# Fitting a nanobody to a SiaC-family protein, swap by swap

The target is a SiaC family regulatory phosphoprotein domain-containing protein from Persicobacter, possibly one domain of it: MRFVGRSIPEDARAFFTKVTDWLKEYLENPAPTTRVIFQLEYMNTSSSKCFVDMLKMLEVVHQDATDVTLVWYYDEEDEDMEDTGEDFKNMFEFPVELRGVDDLLQRPFDL

The binder is a nanobody of 119 residues, numbered sequentially along the chain, and it starts as: QVQLVESGGGLVQAGGSLRLSCTASGRTLSDFVAAWFRQAPGKEREFLATVNTSGDLTYYMDSVKGRFTISRDKGKNTVYLQMDSLKPEDTAVYYCTAVDIYRKGGRYWGQGTQVTVSS

Co-folded model of the target and the binder:
């Protein structure tokens, strides 16, 4: 599962409805491991709450239904997104890896 | 700072139904993911089902899928487990949990309620 782009819209209801619908279907038969990859330039407060809620659901099923990992890619010069990644790392019991890069939106990582 | 109290357990015949309730006090559960676990005598605690903060995303383990339904009522600060088509294998102590979405290790547990399914 991968989130890539410049940002999520301020009113993210339609976007997170699609994410929720995808997760409902995925969780019917999850893979043995679930990798969540973030490649975002910006994340507003409303999107942050939606992602945290989703990731806490994954934390509850971590090691029971699937083994969860999160990889947080950020622009190595962007201290705000680095700090946001550190906050995420401190919120969850599953492994969270922070990776500073200089080509954040030029390619997908961890294919 | 959050206390969870389960209720609705008891004795029921196989094929029967029960509805468990889990009511929180101290804080509202609006920022909590909720879940149900059970533990049978001599066995490890088993995860059963979970529901997200809004109630629109649920997950069930295969052992209870199609028979159990997790839900929540935001106005009553309560999480439910509707258990249908009960089997003797479902006999256990059932535990409610709540996990604070903003904190690492912010998980709270109820005291448990006994469910006994007779054949």

Everything said here about binding, structures and outcomes alike, comes from computational prediction and not from measurement.

The site on the target is mostly helical. One stretch offers T20, L23, K24, L27 and E28; another runs from K49 through V52, D53, K56, M57, E59, V60 and V61. The loop residues D64, F92 and E93 sit at the edges, with N90 and M91 close by. The surface is therefore mixed: greasy patches around L23, L27, M57 and V60, ringed by charges of both signs.

In the starting model, the binder's CDR1 places V33 against K56 and M57, and D31 in a salt bridge with K49. CDR2 covers the first helix with L57 and Y59, while N52 and T53 hydrogen-bond to D53. CDR3 brings I101 to V52 and K56, and K104 to the stretch from N90 to E93. This design is the first template. Each mutant is compared with the template of the moment, and replaces it only if it is predicted to do better.

## R103K

R103K is predicted to leave the binder's hold on the target, versus the template, as it was. R103 sits in CDR3, where its backbone hydrogen-bonds to the target's K56. K103 keeps that bond. The swap also preserves the positive charge, which probably explains why so little changes. The template stays.

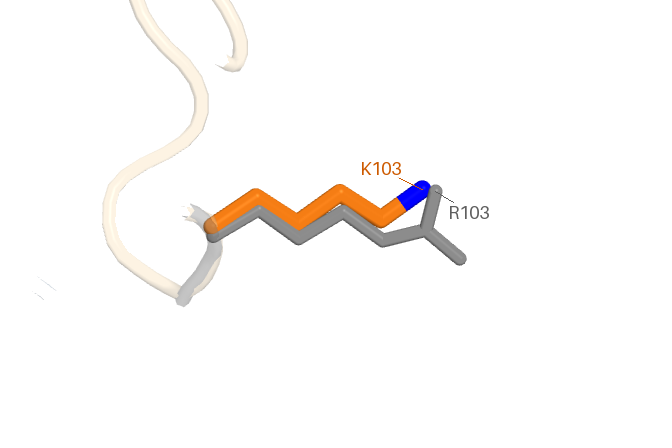
Close-up of R103K, with the old side chain gray and the new one orange; target residues are blue in these views, but none is close enough to be drawn here. These views use one predicted model apiece and draw its polar contacts as dashes; the description keeps to bonds found in a majority of the models.

## Y102F and R103W

Y102F with R103W, binder against the target: a predicted regression from the template. Y102, in CDR3, only grazes K49, V52 and M91; F102 settles against K49. At the next position, the backbone bond to K56 disappears and W103 makes just a light touch on M91. Elsewhere, the binder's N52 loses its hydrogen bond to D53, and I101 trades V52 for K49. The lost hydrogen bonds may account for the drop, but the pair doesn't show which swap is to blame. The template stays.

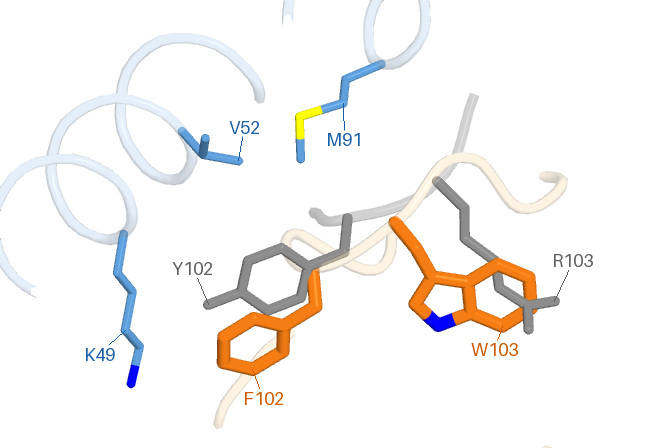
Close-up of Y102F and R103W, with the target's K49, V52 and M91.

## I101F

I101F on the target: probable impairment, according to the predictions. In CDR3, I101 rests on V52 and K56. F101 keeps both and adds D53, so the local contacts look no poorer. The cost appears in CDR1, where D31 loses its salt bridge with K49 and V33 comes away from K56 and M57. The binder's framework gains in return, with F37 meeting V60 and D64, and R45 pairing with D64. Perhaps the larger ring disturbs its surroundings more than it helps. The template stays.

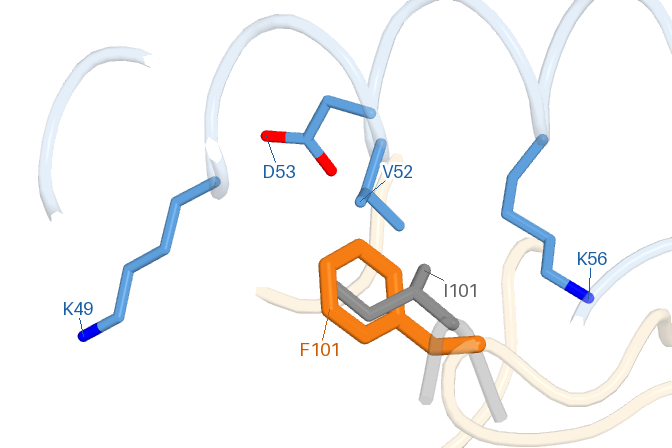
Close-up of I101F, with the target's K49, V52, D53 and K56.

## L57N and Y102F

As a result of L57N with Y102F, predicted affinity increases. That is not obvious from the contacts. L57, in CDR2, lies across T20, L23, K24 and M57, whereas N57 keeps only T20. F102 just brushes M91. D31's salt bridge with K49 goes, as do T53's contacts with D53. F37 and R45 gain the same framework contacts seen with I101F, but that mutant fared worse, so they can't be a sufficient explanation. The contacts leave this result open, and neither swap can claim it alone. The double mutant becomes the template.

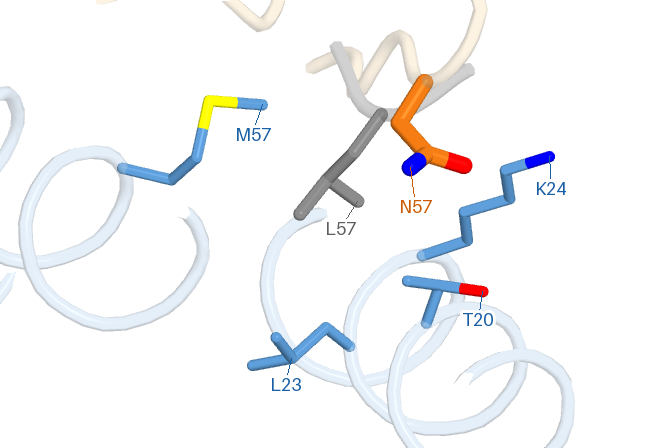
Close-up of L57N, with the target's T20, L23, K24 and M57.

## I101W

With I101W, the binder's predicted hold on the target is tighter than the template's. In this template, I101 touches only K56. W101 reaches K49 and V52 and hydrogen-bonds to D53, something neither isoleucine nor phenylalanine can do with its side chain. K104 also gains a backbone-to-backbone hydrogen bond with M91, and V99 meets E59. There are losses: V33 leaves K56, T50 leaves M57, and N52 gives up its bond to D53. Tryptophan's mix of size and polarity plausibly suits this patch. I101W is carried forward.

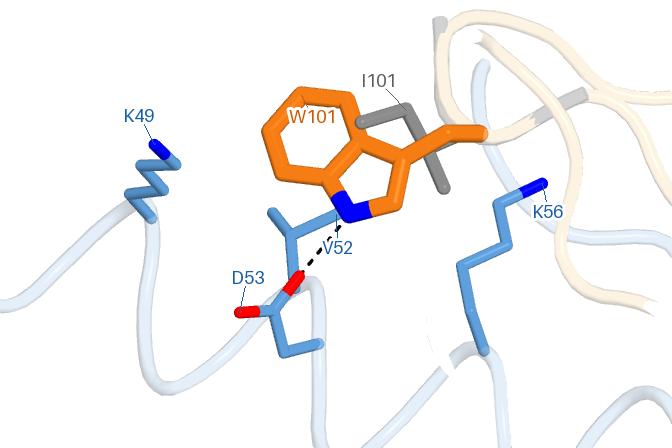
Close-up of I101W, with the target's K49, V52, D53 and K56.

## G106S

G106S, binder against the target: a regression from the template, as modelled. G106, in CDR3, has no lasting contact with the target, and S106 merely skims E93. Around it, A35 gains V60, W101 gains K56, and F37 shifts from V60 to V61. None of this explains a loss. Glycine is unusually flexible, so a side chain here may constrain the loop, but that is only an inference. The template stays.

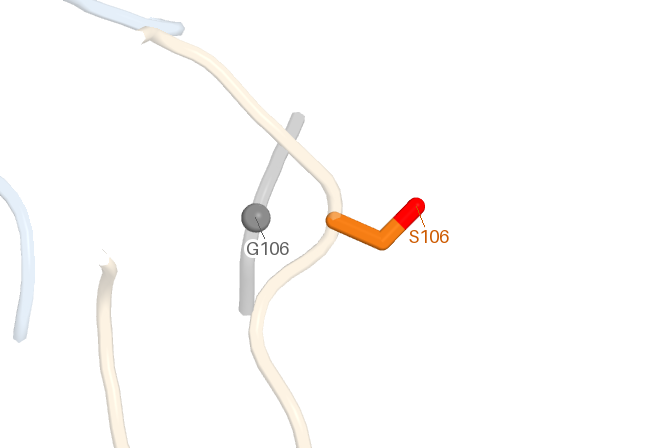
Close-up of G106S, with the old binder laid onto the new pose; no target residue is close enough to be drawn.

## K104R

K104R on the target: a probable wash, in the model's view. K104 lies in CDR3 against N90, M91, F92 and E93, with its backbone bonded to that of M91. R104 reproduces every one of those contacts. Both side chains are long and positively charged, which suits a neighborhood containing the acidic E93. The template stays.

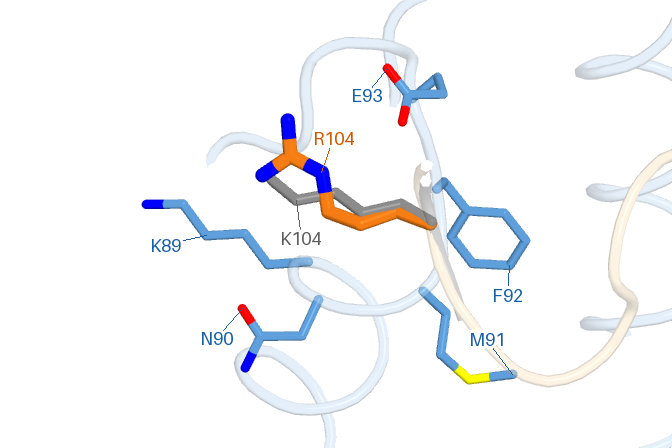
Close-up of K104R, with the target's K89, N90, M91, F92 and E93.

## N57L and Y59K

As a result of N57L with Y59K, predicted affinity decreases sharply, and the model no longer places the binder with confidence. Both residues are in CDR2. N57 touches T20, while Y59 spreads over L23, K24, L27 and M57. Lysine would bring a positive charge to a largely greasy patch that already includes K24, a likely source of trouble. Leucine at 57 was present in the starting design, but the two swaps aren't separated here. The template stays.

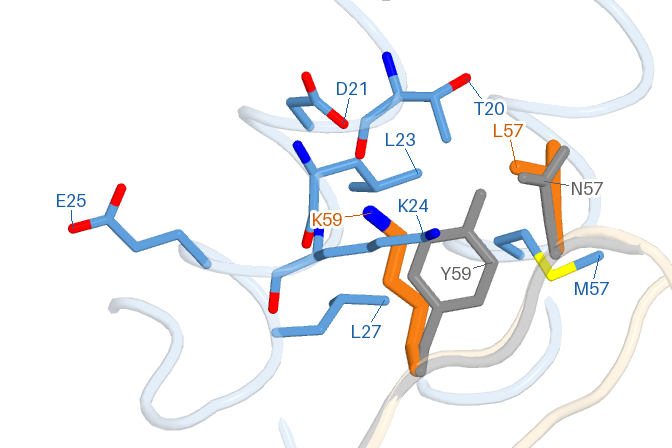
Close-up of N57L and Y59K, with the mutant laid onto the earlier design's pose and the target's T20, D21, L23, K24, E25, L27 and M57.

## V51L and W101K

V51L with W101K is predicted to leave the binder's hold far looser than the template's, again without a dependable pose. V51, in CDR2, only brushes M57. W101 does more, covering K49 and V52 and bonding to D53. Lysine gives up the aromatic surface and adds a positive charge near K49 and K56, so repulsion is a reasonable suspicion. V51L could still contribute. The template stays.

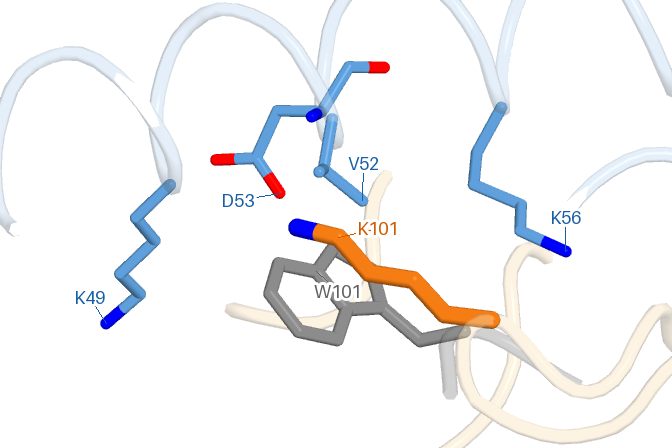
Close-up of W101K, with the mutant laid onto the earlier design's pose and the target's K49, V52, D53 and K56.

## R107K

R107K, binder against the target: a predicted regression from the template. R107 closes CDR3, where its side chain hydrogen-bonds to the backbone of E59 and V60 and lies against V60. K107 keeps the V60 contacts and gains a salt bridge with D64, but loses E59. Farther off, V33 leaves M57, Y59 leaves L23, and D62 loses its backbone pairing with E28, while F47 and M61 pick up new contacts. Arginine can form more hydrogen bonds than lysine, which may matter here. The template stays.

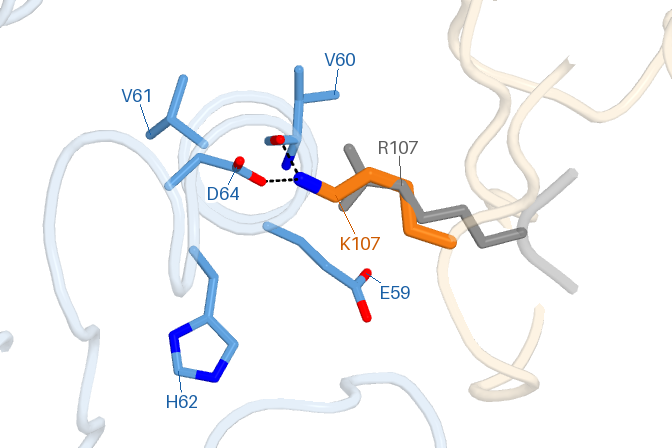
Close-up of R107K, with the target's E59, V60, V61, H62 and D64.

## V33T and N52S

V33T with N52S on the target: probable impairment, by prediction. In CDR1, V33 sits on M57 and V60; T33 keeps both and adds K56. In CDR2, S52 holds on to M57 just as N52 does, and T50 gains the same residue. Counting contacts would not predict a loss. Threonine is more polar than valine, a possible handicap against M57 and V60, though N52S may share the blame. The template stays.

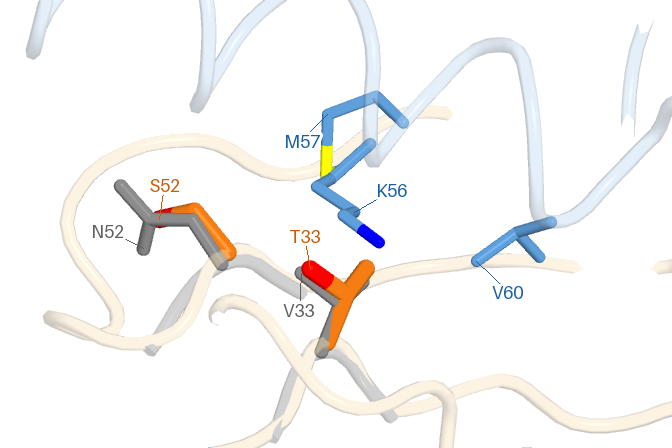
Close-up of V33T and N52S, with the target's K56, M57 and V60.

## W101F and K104Y

As a result of W101F with K104Y, predicted affinity decreases by a large margin. F101 touches V52, D53 and K56 but loses K49 and the hydrogen bond to D53. Y104 still covers N90 through E93, yet its backbone bond to M91 is gone, and so is G105's backbone bond to E93. Tyrosine also lacks the positive charge that lysine offers E93. Either swap, or both, could be responsible. The template stays.

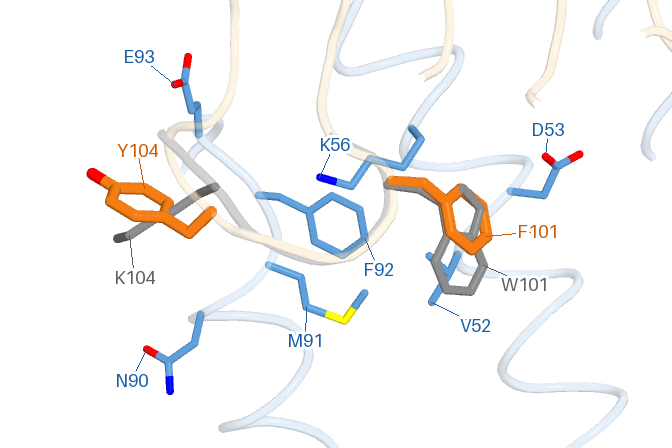
Close-up of W101F and K104Y, with the target's V52, D53, K56, N90, M91, F92 and E93.

## V51I and N57D

V51I with N57D is predicted to leave the binder's hold looser than the template's. I51 loses the faint touch on M57. D57 gives up T20 for a salt bridge with K24, an apparently sensible pairing of opposite charges, and R107 adds a hydrogen bond to the backbone of H62. The contacts don't explain why the result is worse. A new salt bridge is evidently no guarantee of a better prediction. The template stays.

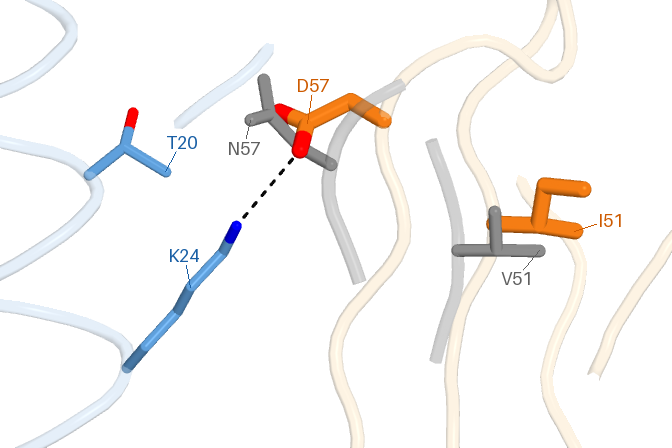
Close-up of V51I and N57D, with the target's T20 and K24.

## V33S

V33S, binder against the target: a large predicted regression from the template, with no trustworthy pose left. This is a single swap, so the effect belongs to position 33. Valine offers M57 and V60 a compact greasy side chain; serine is smaller and polar, and probably can't replace it. The template stays.

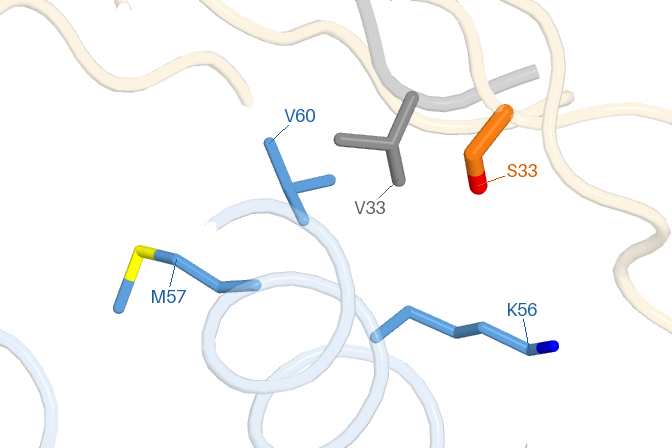
Close-up of V33S, with the target's K56, M57 and V60.

## A35S and F102W

A35S with F102W on the target: probable impairment, as computed. A35 skims V60 in the template, and S35 does too. F102 and W102 both lightly touch M91. The one listed gain is F47 against V60. Nothing in these contacts accounts for the loss, and the pair leaves its source unknown. The template stays.

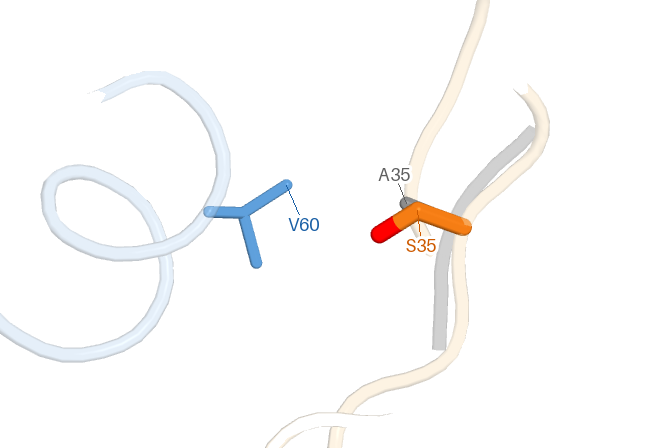
Close-up of A35S, with the target's V60.

## V33M and R103D

As a result of V33M with R103D, predicted affinity decreases markedly. M33 actually touches more of the target, adding D53 and K56 to M57 and V60. D103 keeps the backbone bond to K56. Meanwhile, Y59 loses L23 and L27. Position 103 switches from positive to negative charge, which may be unwelcome near a target with many acidic residues, but methionine's extra bulk is an equally open suspect. The template stays.

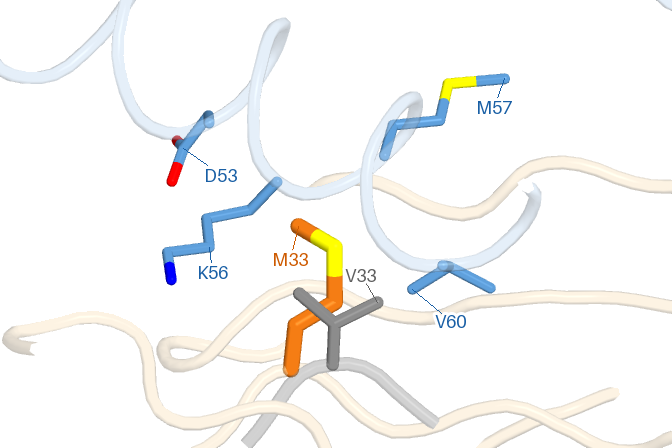
Close-up of V33M, with the target's D53, K56, M57 and V60.

## Y59L and D100F

Y59L with D100F is predicted to leave the binder's hold much looser than the template's. L59 keeps L23, K24 and L27 but misses M57. F100 retains the backbone bond to K56 made by D100. Other anchors slip: W101 loses its bond to D53, K104 its backbone bond to M91, and D62 its backbone bond to E28. Leucine is greasy but smaller than tyrosine and not aromatic, so it may cover this patch less well. D100F remains a possible contributor. The template stays.

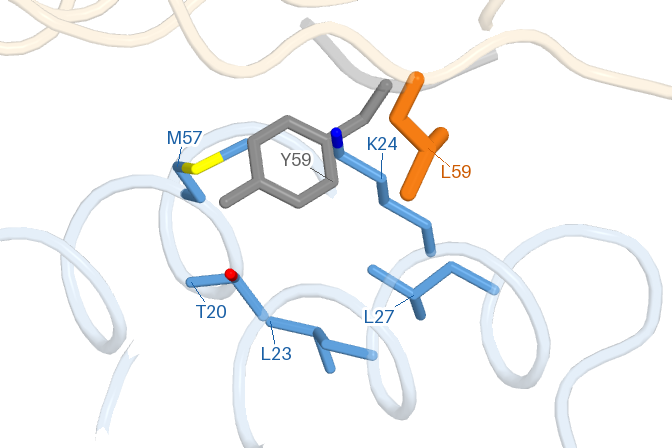
Close-up of Y59L, with the target's T20, L23, K24, L27 and M57.

## T50I and R107Y

T50I with R107Y, binder against the target: a steep predicted regression from the template, and the pose is no longer reliable. T50, in CDR2, grazes M57 and V60. R107 has the larger role, with its side chain bonded to the backbone of E59 and V60. Tyrosine removes the positive charge and much of that hydrogen-bonding capacity, which may be the problem, but this mutant alone can't clear T50I. The template stays.

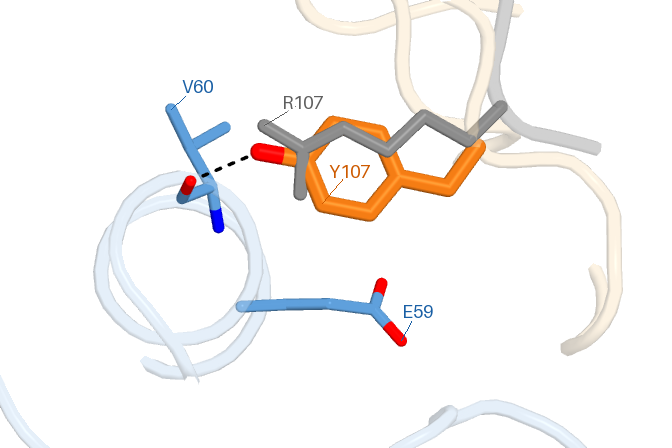
Close-up of R107Y, with the target's E59 and V60.

## T50I and G105S

T50I with G105S on the target: probable improvement, the predictions say. I50 sits firmly on M57 and V60, where T50 only grazed them; a greasier side chain plausibly fits there. S105 loses the backbone bond to E93, but neighboring G106 takes one up. F47 also reaches L27, and R107 forms a salt bridge with D64. The credit can't be divided between the swaps, though T50I is evidently tolerable in this setting. This mutant becomes the template.

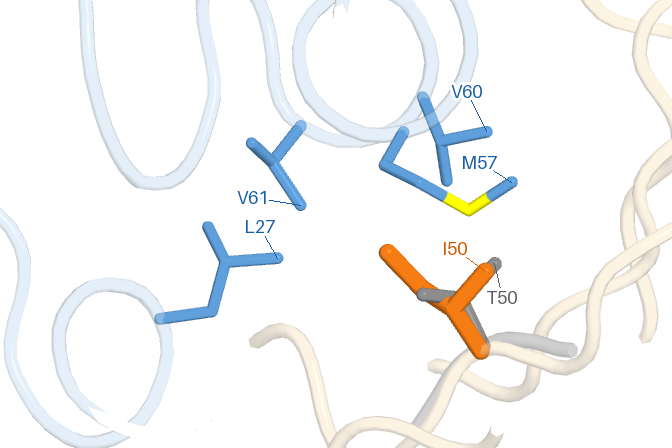
Close-up of T50I, with the target's L27, M57, V60 and V61.

## The final design

The last template is the overall best, predicted to be far better than the starting design. It carries T50I, L57N, I101W, Y102F and G105S: QVQLVESGGGLVQAGGSLRLSCTASGRTLSDFVAAWFRQAPGKEREFLAIVNTSGDNTYYMDSVKGRFTISRDKGKNTVYLQMDSLKPEDTAVYYCTAVDWFRKSGRYWGQGTQVTVSS

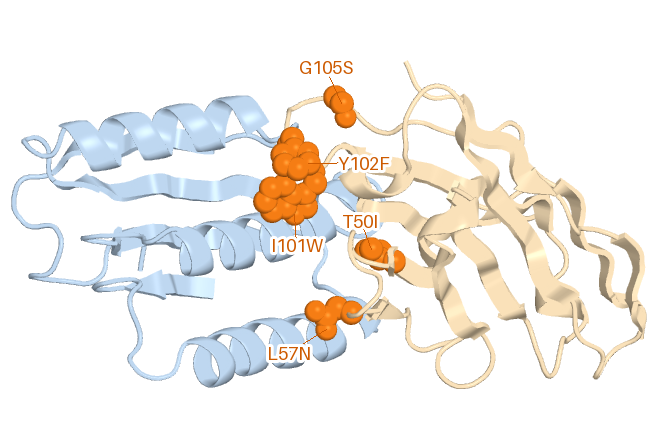
The whole final complex, with the target pale blue, the binder pale orange, and the side chains that differ from the start shown as orange spheres.

## What this target wants from a binder

The predictions favor a greasy center with well-placed polar and charged partners around it. Position 33 is the clearest case: valine suits M57 and V60, and serine alone is badly tolerated. Threonine and methionine also lose there, though each came with another swap. Isoleucine at 50 looks favorable beside the same target residues, with G105S sharing the credit.

At 59, the predictions favor tyrosine's broad aromatic surface over L23, K24, L27 and M57. Lysine and leucine both appear in much weaker pairs. At 101, tryptophan is the best supported choice, since it improves the design alone and combines contact with K49 and V52 with a hydrogen bond to D53. Phenylalanine loses alone in the starting design and in a later pair; lysine loses in a pair.

Along the edge, a long positive side chain at 104 suits the N90 to E93 stretch, with lysine and arginine about equal. At 107, arginine is favored over lysine, and tyrosine fares badly in a pair. At 103, lysine is as good as arginine, while tryptophan and aspartate appear only in losing pairs.

Some lessons stay soft. Asparagine at 57 and phenylalanine at 102 arrived together, so their separate value is unknown. Glycine is best left at 106, for reasons the contacts don't show. Above all, the predictions advise against putting small polar residues at 33 or lysine at 59 or 101, and against judging a swap by how many contacts it gains.